The target is a DUF6471 domain-containing protein from Comamonas, and the sequence used here may be just one domain of it. Its binding site is largely helical, with nonpolar patches bordered by charged side chains and loops.

Target sequence: MEPDWEDQARTIIRVELVRARVNYKELAWRFEQMGIQETAANLSNKVARGRFSFAFFLQCMTAIGVTVVDINGAVNGALLMKVPEGDN

Starting design, a minibinder of 91 residues: MTAAAIRDIRRYLRRLLDRHAPDKRSPRNQAIAPVAGTLVYREFERLAQAGIRPSQAERHRIIDGIVAEVLEMFPRWDRDAGIGGLARRLQ

The two are predicted to dock like this:
């Protein structure tokens, strides 16, 4: 059984966007200030695929202003939403 | 936090998501659950680390606020993703 690593990856970025109240238009503007040309649509599509490079992840975190990422939060949040197997 | 509190949080969050994001085949609604779950988990973990033990009513208010924020942010993302027409009418 394989974990859904792509879902965890996109969820981490999406969670930080929500916390910072940064939509993809704002993220694209911040990318531009960092010297990186990206459209809001392309950013949203890259995040949604969950197959982005680690360099892209770092660009997102820098643009949002995040310096610490809780990778266990996404895993534990997904587990919080699942029904325990023994409660049928 | 206690097992009873975790069960209450899970049950309440699931009820809210079923009410406000009912179509589980929608890509938007599929995205909402893990984002909301992560934010809820982090908030209650933060409170537990601070020694704060909220009542059931306080837990539900916190979850309400988080879900409202997540739902508000996702219409903004729908337009940015190039999904045709869907969120434009809401903004």
């Amino acid at each position: 059984m394989e974990p859904d690593w792509e879902d965890q990856a996109r969820t981490i970025i999406r969670v930080e966007l929500v916390r910072a109240r940064v939509n993809y238009k704002e993220l694209a503007w911040r990318f531009e200030q960092m010297g990186i040309q990206e459209t809001a649509a392309n950013l949203s599509n890259k995040v949604a695929r969950g197959r982005f490079s680690f360099a892209f992840f770092l660009q997102c975190m820098t643009a949002i202003g995040v310096t610490v990422v809780d990778i266990n939060g996404a895993v534990n949040g997904a587990l919080l939403m699942k029904v325990p197997e023994g409660d049928n | 936090m206690t097992a009873a509190a975790i069960r209450d949080i899970r049950r309440y969050l699931r009820r809210l998501l079923d009410r406000h994001a009912p179509d589980k085949r929608s890509p938007r609604n599929q995205a909402i659950a893990p984002v909301a779950g992560t934010l809820v988990y982090r908030e209650f973990e933060r409170l537990a680390q601070a020694g704060i033990r909220p009542s059931q009513a306080e837990r539900h208010r916190i979850i309400d606020g988080i879900v409202a924020e997540v739902l508000e942010m996702f219409p903004r993302w729908d337009r940015d993703a190039g999904i045709g027409g869907l969120a434009r009418r809401l903004q």

Helix 1 of the binder covers target Leu80 and Met81. Helix 2 lies across target Val15, Val18 and Arg19 and reaches Gly73 and Asn76, while helix 3 meets the target loop around Arg21 and Asn23. All structures and changes in binding are computed, not measured. Each trial alters the current lead, which at first is the starting design.

Trial 1 changes Leu17 to Trp and Ala31 to Ile, and predicted affinity decreases. The tryptophan keeps leucine's contact with target Met81, and the isoleucine rests against target Arg14. However, binder Arg10 and Arg14 lose their hydrogen bonds to the target backbone at Leu80 and Met81, suggesting that added bulk displaces helix 1. Neither substitution is kept.

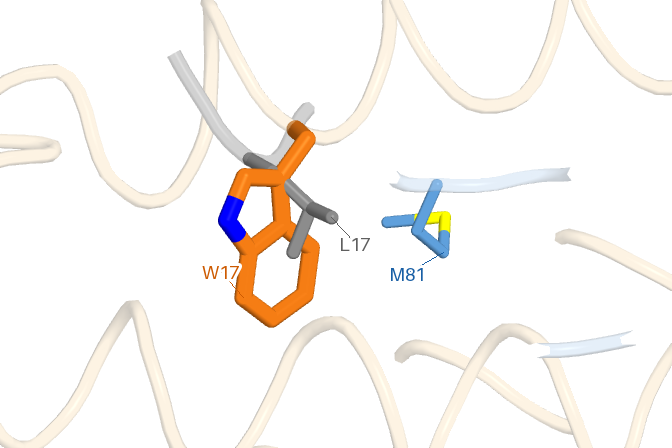
Leu17 to Trp beside target Met81, with the old side chain gray, the new one orange and the target blue. Here and below, any dashes link polar atoms that lie close in one sampled model; some don't hold up in repeat predictions, and the text doesn't count them.

In trial 2, Leu39 to Phe with Glu69 to Asp is predicted to be harmful. On helix 2, phenylalanine touches target Val15, Val18 and Arg19, as leucine does. On helix 3, the shorter aspartate gives up the salt bridge to target Arg21. Binder Arg14 also loses its bond to the target backbone, and a new salt bridge from binder Arg42 to target Asp70 apparently does not compensate.

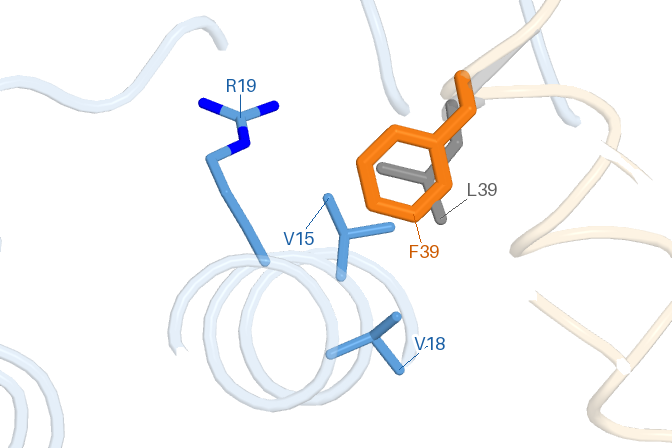
Leu39 to Phe among target Val15, Val18 and Arg19.

Trial 3 combines Gly37 to Leu with Arg76 to Ser, leaving predicted affinity about the same. Leucine reaches from helix 2 to target Met81, which glycine only grazes, while helix 1 gains some contacts and loses others. Binder position 76 has no steady partner in either form. A tie does not replace the current lead.

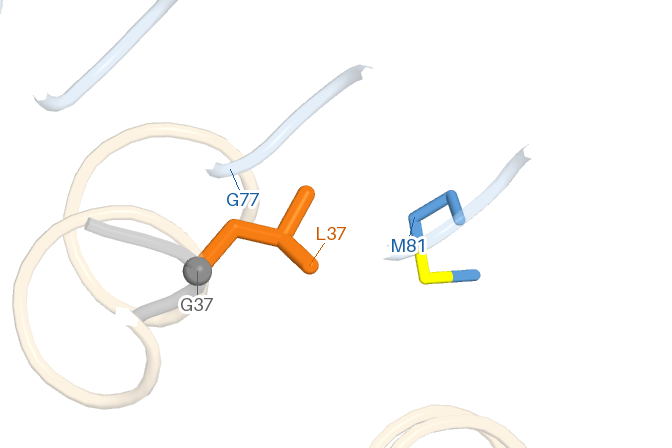
Gly37 to Leu near target Gly77 and Met81.

Ala31 to Lys, in trial 4, is predicted to be harmless. The longer side chain on helix 2 lies against target Arg14 but brings like charges together, so contact and repulsion may cancel.

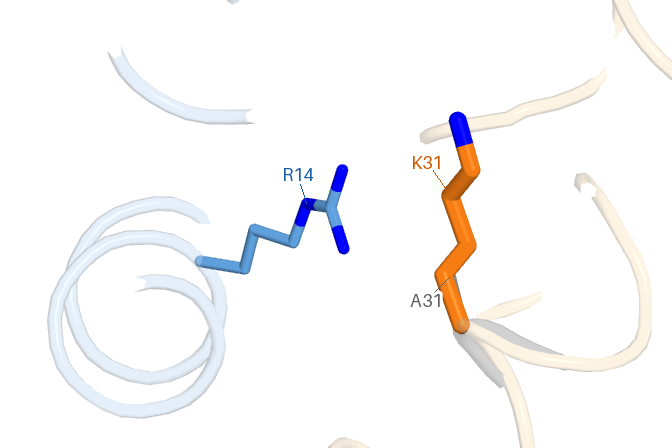
Ala31 to Lys beside target Arg14.

Trial 5 changes Ile6 to Leu and Leu17 to Met, with little effect on predicted affinity. Both helix 1 positions remain nonpolar: leucine makes fuller contact with target Leu80, and methionine stays against target Met81. The loss of the hydrogen bond from binder Arg10 to the target backbone may offset any gain.

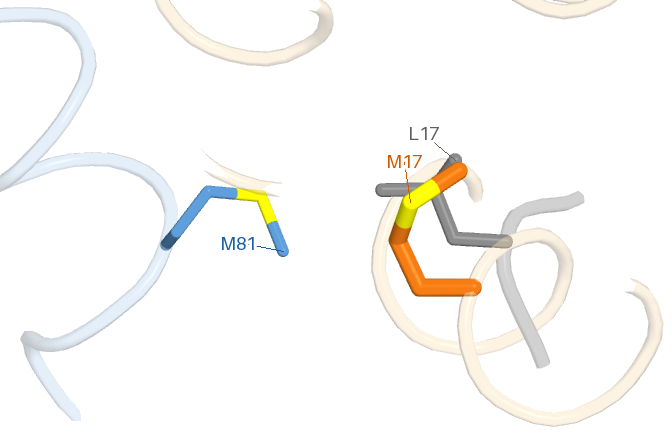
Leu17 to Met next to target Met81.

Trial 6 pairs Arg10 to Lys with Leu39 to His, and the result is expected to be a much weaker binder. It cannot be placed on the target with confidence, so there are no new contacts to explain the drop. Plausibly, polar histidine suits target Val15 and Val18 poorly, or lysine cannot reproduce arginine's contacts with target Leu80 and Pro84.

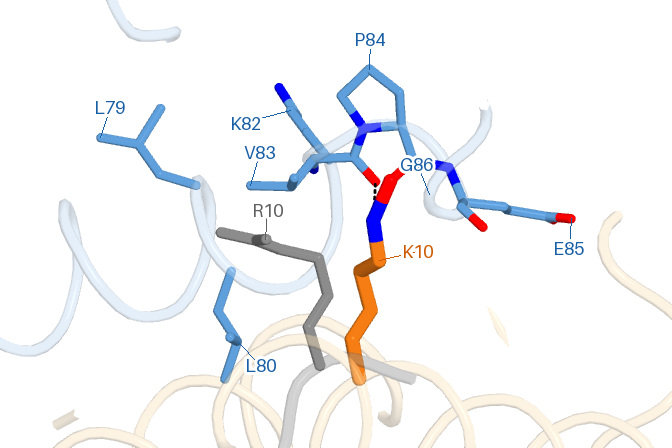
Arg10 to Lys with target Leu79, Leu80 and Lys82 through Gly86.

With Tyr41 to Asp and Trp77 to Phe in trial 7, predicted affinity decreases. On helix 2, tyrosine touches target Gly73 and hydrogen-bonds to Asn76, whereas aspartate bonds to the target backbone at Leu79 and Leu80. On helix 3, the smaller ring leaves target Arg14 and Val18, although a backbone hydrogen bond forms with target Ser44. Either rearrangement could account for the loss.

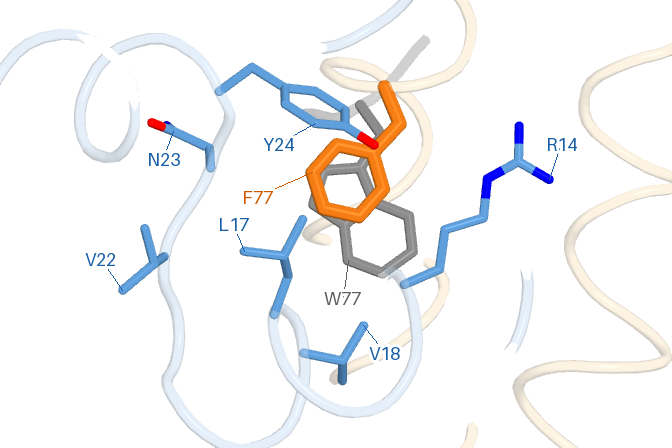
Trp77 to Phe with target Arg14, Leu17, Val18 and Val22 through Tyr24.

Trial 8 changes binder Arg14 to His and is predicted to be harmless. Histidine preserves the hydrogen bond to the backbone of target Met81 and also leans against that residue, suggesting that this helix 1 position does not require arginine.

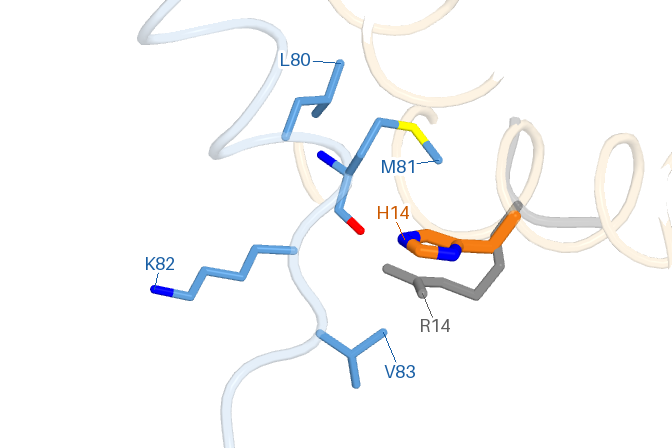
Binder Arg14 to His beside target Leu80 through Val83.

Trial 9, Ala33 to Glu with Leu39 to Trp, is expected to give a weaker binder. Binder position 33 remains at the fringe of target Met81. Tryptophan retains target Val18 and Arg19 but loses Val15, so its broad ring may fit this patch less well than a branched leucine.

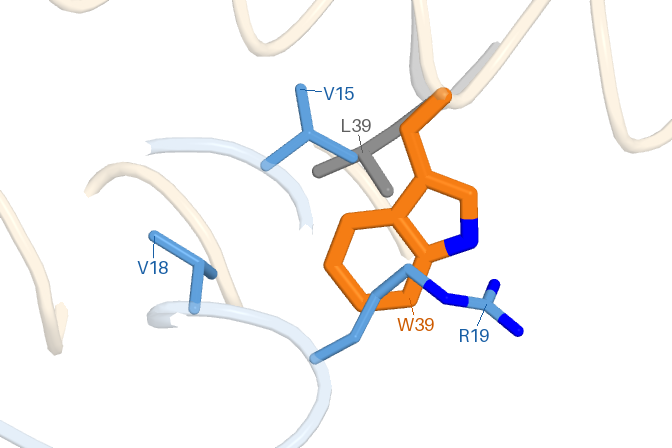
Leu39 to Trp with target Val15, Val18 and Arg19.

In trial 10, Ala81 to Leu leaves predicted affinity essentially unchanged. This helix 3 alanine only brushes target Ser44, and leucine finds no lasting partner for its extra nonpolar surface.

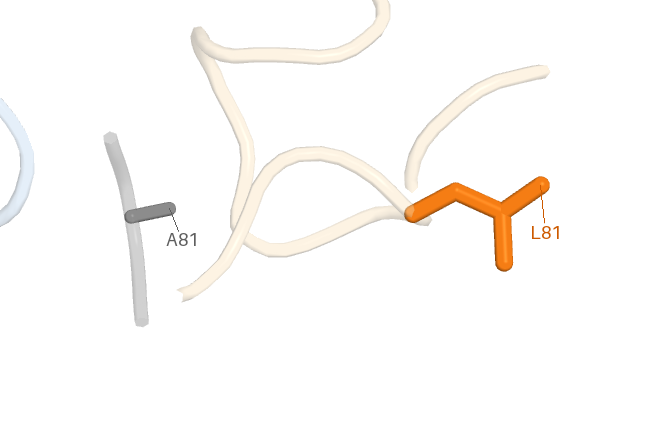
Ala81 to Leu, with the old binder overlaid on the new pose and no target residue close enough to draw.

Val35 to Ile is predicted to be harmless in trial 11. Both branched side chains sit against target Arg14 and Val15, so helix 2 seems to accommodate the extra carbon without benefiting from it.

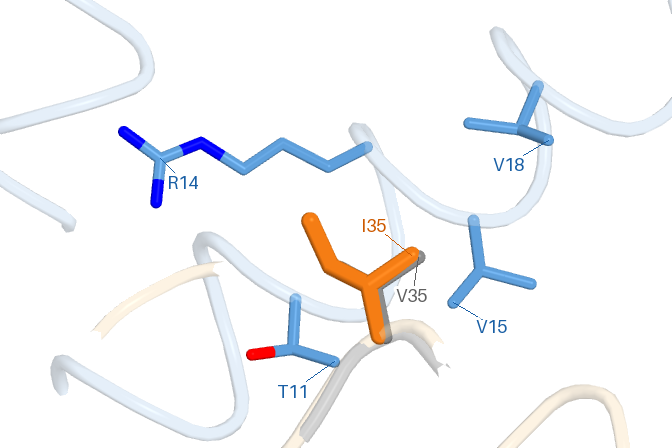
Val35 to Ile among target Thr11, Arg14, Val15 and Val18.

Trial 12 changes Asp80 to Met, and predicted affinity stays about level. The helix 3 aspartate makes only glancing contact with target Asn23, Lys25 and Ala40, and methionine makes none that persists.

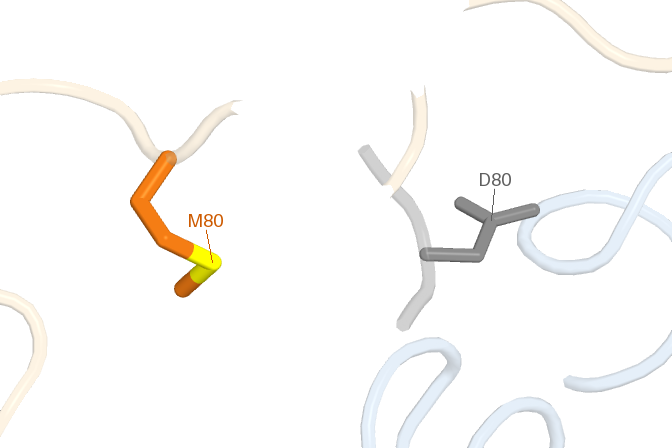
Asp80 to Met, with the old binder superimposed on the new pose and no target residue within drawing range.

Trial 13 combines Leu39 to Phe with Glu69 to Tyr, a pair predicted to be harmful. Phenylalanine again keeps leucine's partners. Tyrosine lies against target Val18 and Arg21 and bonds to the backbone of the former, but cannot form a salt bridge. Trials 2 and 13 thus share both the phenylalanine and the lost charge pair, and cannot separate their effects.

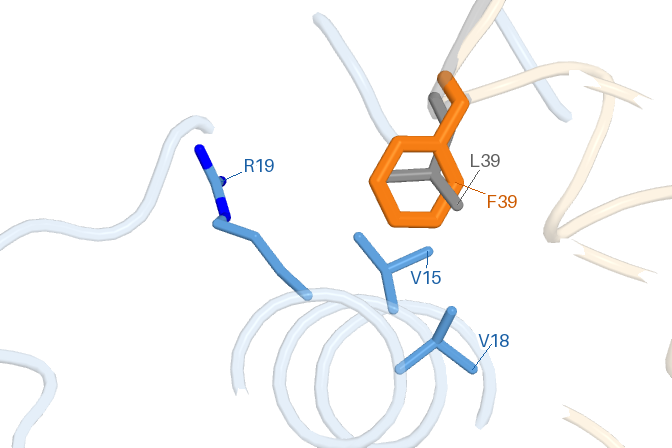
Leu39 to Phe against target Val15, Val18 and Arg19.

Trial 14 changes Gly37 to Ala and Pro75 to Asp, and predicted affinity increases. The new methyl group settles against target Gly77 and Met81, and alanine generally stabilizes a helix better than glycine. Binder position 75 has no steady target contact before or after, but removing proline may relax helix 3, where Met73 now reaches target Val22. Either could contribute, and both enter the current lead.

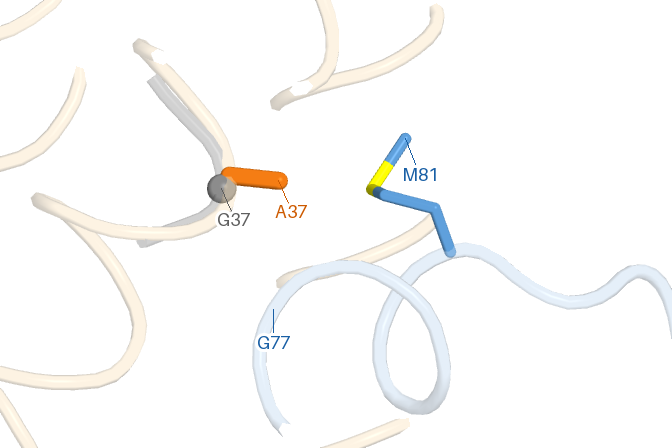
Gly37 to Ala beside target Gly77 and Met81.

In trial 15, Ala37 to Leu with Leu39 to Val is predicted to be very harmful. The new leucine keeps alanine's partners, but the short valine touches only target Val15, abandoning Val18 and Arg19. Helix 1 also loses contacts with target Leu80 and Met81. Since binder Leu37 is tolerated in trial 3, valine is the likelier cause, although the backgrounds differ. Both substitutions are discarded.

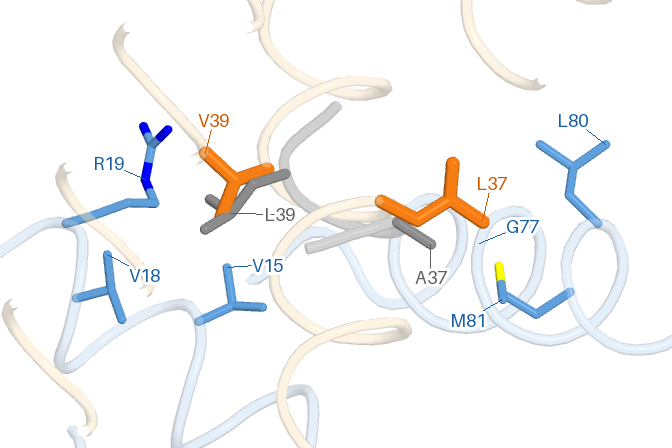
Ala37 to Leu and Leu39 to Val with target Val15, Val18, Arg19, Gly77, Leu80 and Met81.

Trial 16 changes Trp77 to Asp, which is expected to make a stronger binder. Tryptophan spreads over target Arg14, Leu17, Val18, Asn23 and Tyr24 and bonds to the backbone of target Val22. Aspartate keeps only target Asn23 and Tyr24, hydrogen-bonding to the latter's backbone. Binder Asp80 gives up that backbone bond and forms a hydrogen bond with target Asn23. A small acceptor may suit this polar edge better than a large ring, and Asp77 joins the current lead.

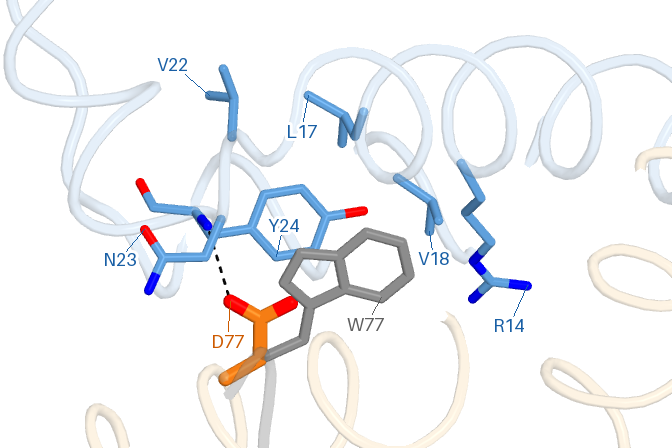
Trp77 to Asp with target Arg14, Leu17, Val18 and Val22 through Tyr24.

Arg76 to Ile, in trial 17, makes little difference to predicted affinity. Isoleucine rests on target Asn23, which arginine scarcely reaches, but binder Asp80 loses its hydrogen bond to that residue. The trade appears even, and arginine stays.

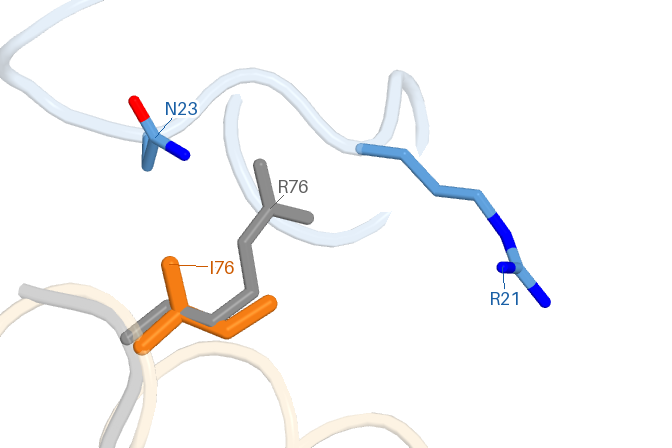
Arg76 to Ile near target Arg21 and Asn23.

With Ile6 to Arg and Pro34 to Ala in trial 18, predicted affinity increases. Both original residues make only marginal contact. The long arginine now lies against target Leu80, and alanine, which may also make helix 2 more regular, meets target Thr11. Target Arg14 gains a contact with binder Phe74 and a salt bridge with binder Asp77, although binder Arg10 loses hydrogen bonds to the target backbone. The credit cannot be divided, and both substitutions are kept.

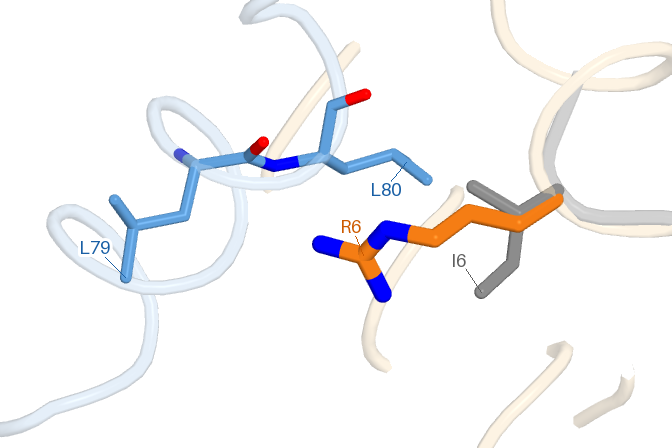
Ile6 to Arg beside target Leu79 and Leu80.

The best design overall carries Ile6 to Arg, Pro34 to Ala, Gly37 to Ala, Pro75 to Asp and Trp77 to Asp. It is expected to be a much stronger binder than the starting design, and its interface is modelled with confidence.

Final sequence: MTAAARRDIRRYLRRLLDRHAPDKRSPRNQAIAAVAATLVYREFERLAQAGIRPSQAERHRIIDGIVAEVLEMFDRDDRDAGIGGLARRLQ

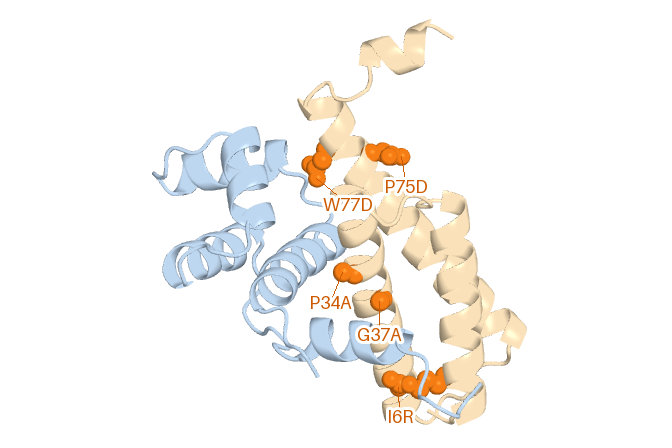
The whole final complex, with the target pale blue, the binder pale orange and side chains that differ from the start as orange spheres.

Against this target, the predictions favor a closely fitted nonpolar center with polar contacts around it. On helix 2, binder Val35, Thr38 and Leu39 cover the patch around target Val15, with small alanines at binder positions 34 and 37. On helix 1, nonpolar Ile9 and Leu13 and the long side chains of Arg6 and Arg10 cover target Leu80 and Met81, while arginine or histidine at binder position 14 bonds to the target backbone.

At the rim, the favored design pairs binder Arg42 with target Glu16, binder Glu69 with target Arg21, and binder Tyr41 with target Asn76. A small acidic residue at binder position 77, facing target Arg14 and Tyr24, is the one predicted gain traced to a single substitution. Extra nonpolar surface at binder positions 35, 76, 80 or 81 brings no predicted benefit. The predictions argue against giving up the Glu69 salt bridge and, most consistently, against making binder Leu39 aromatic, polar or shorter, though each of those changes is seen only alongside a second substitution.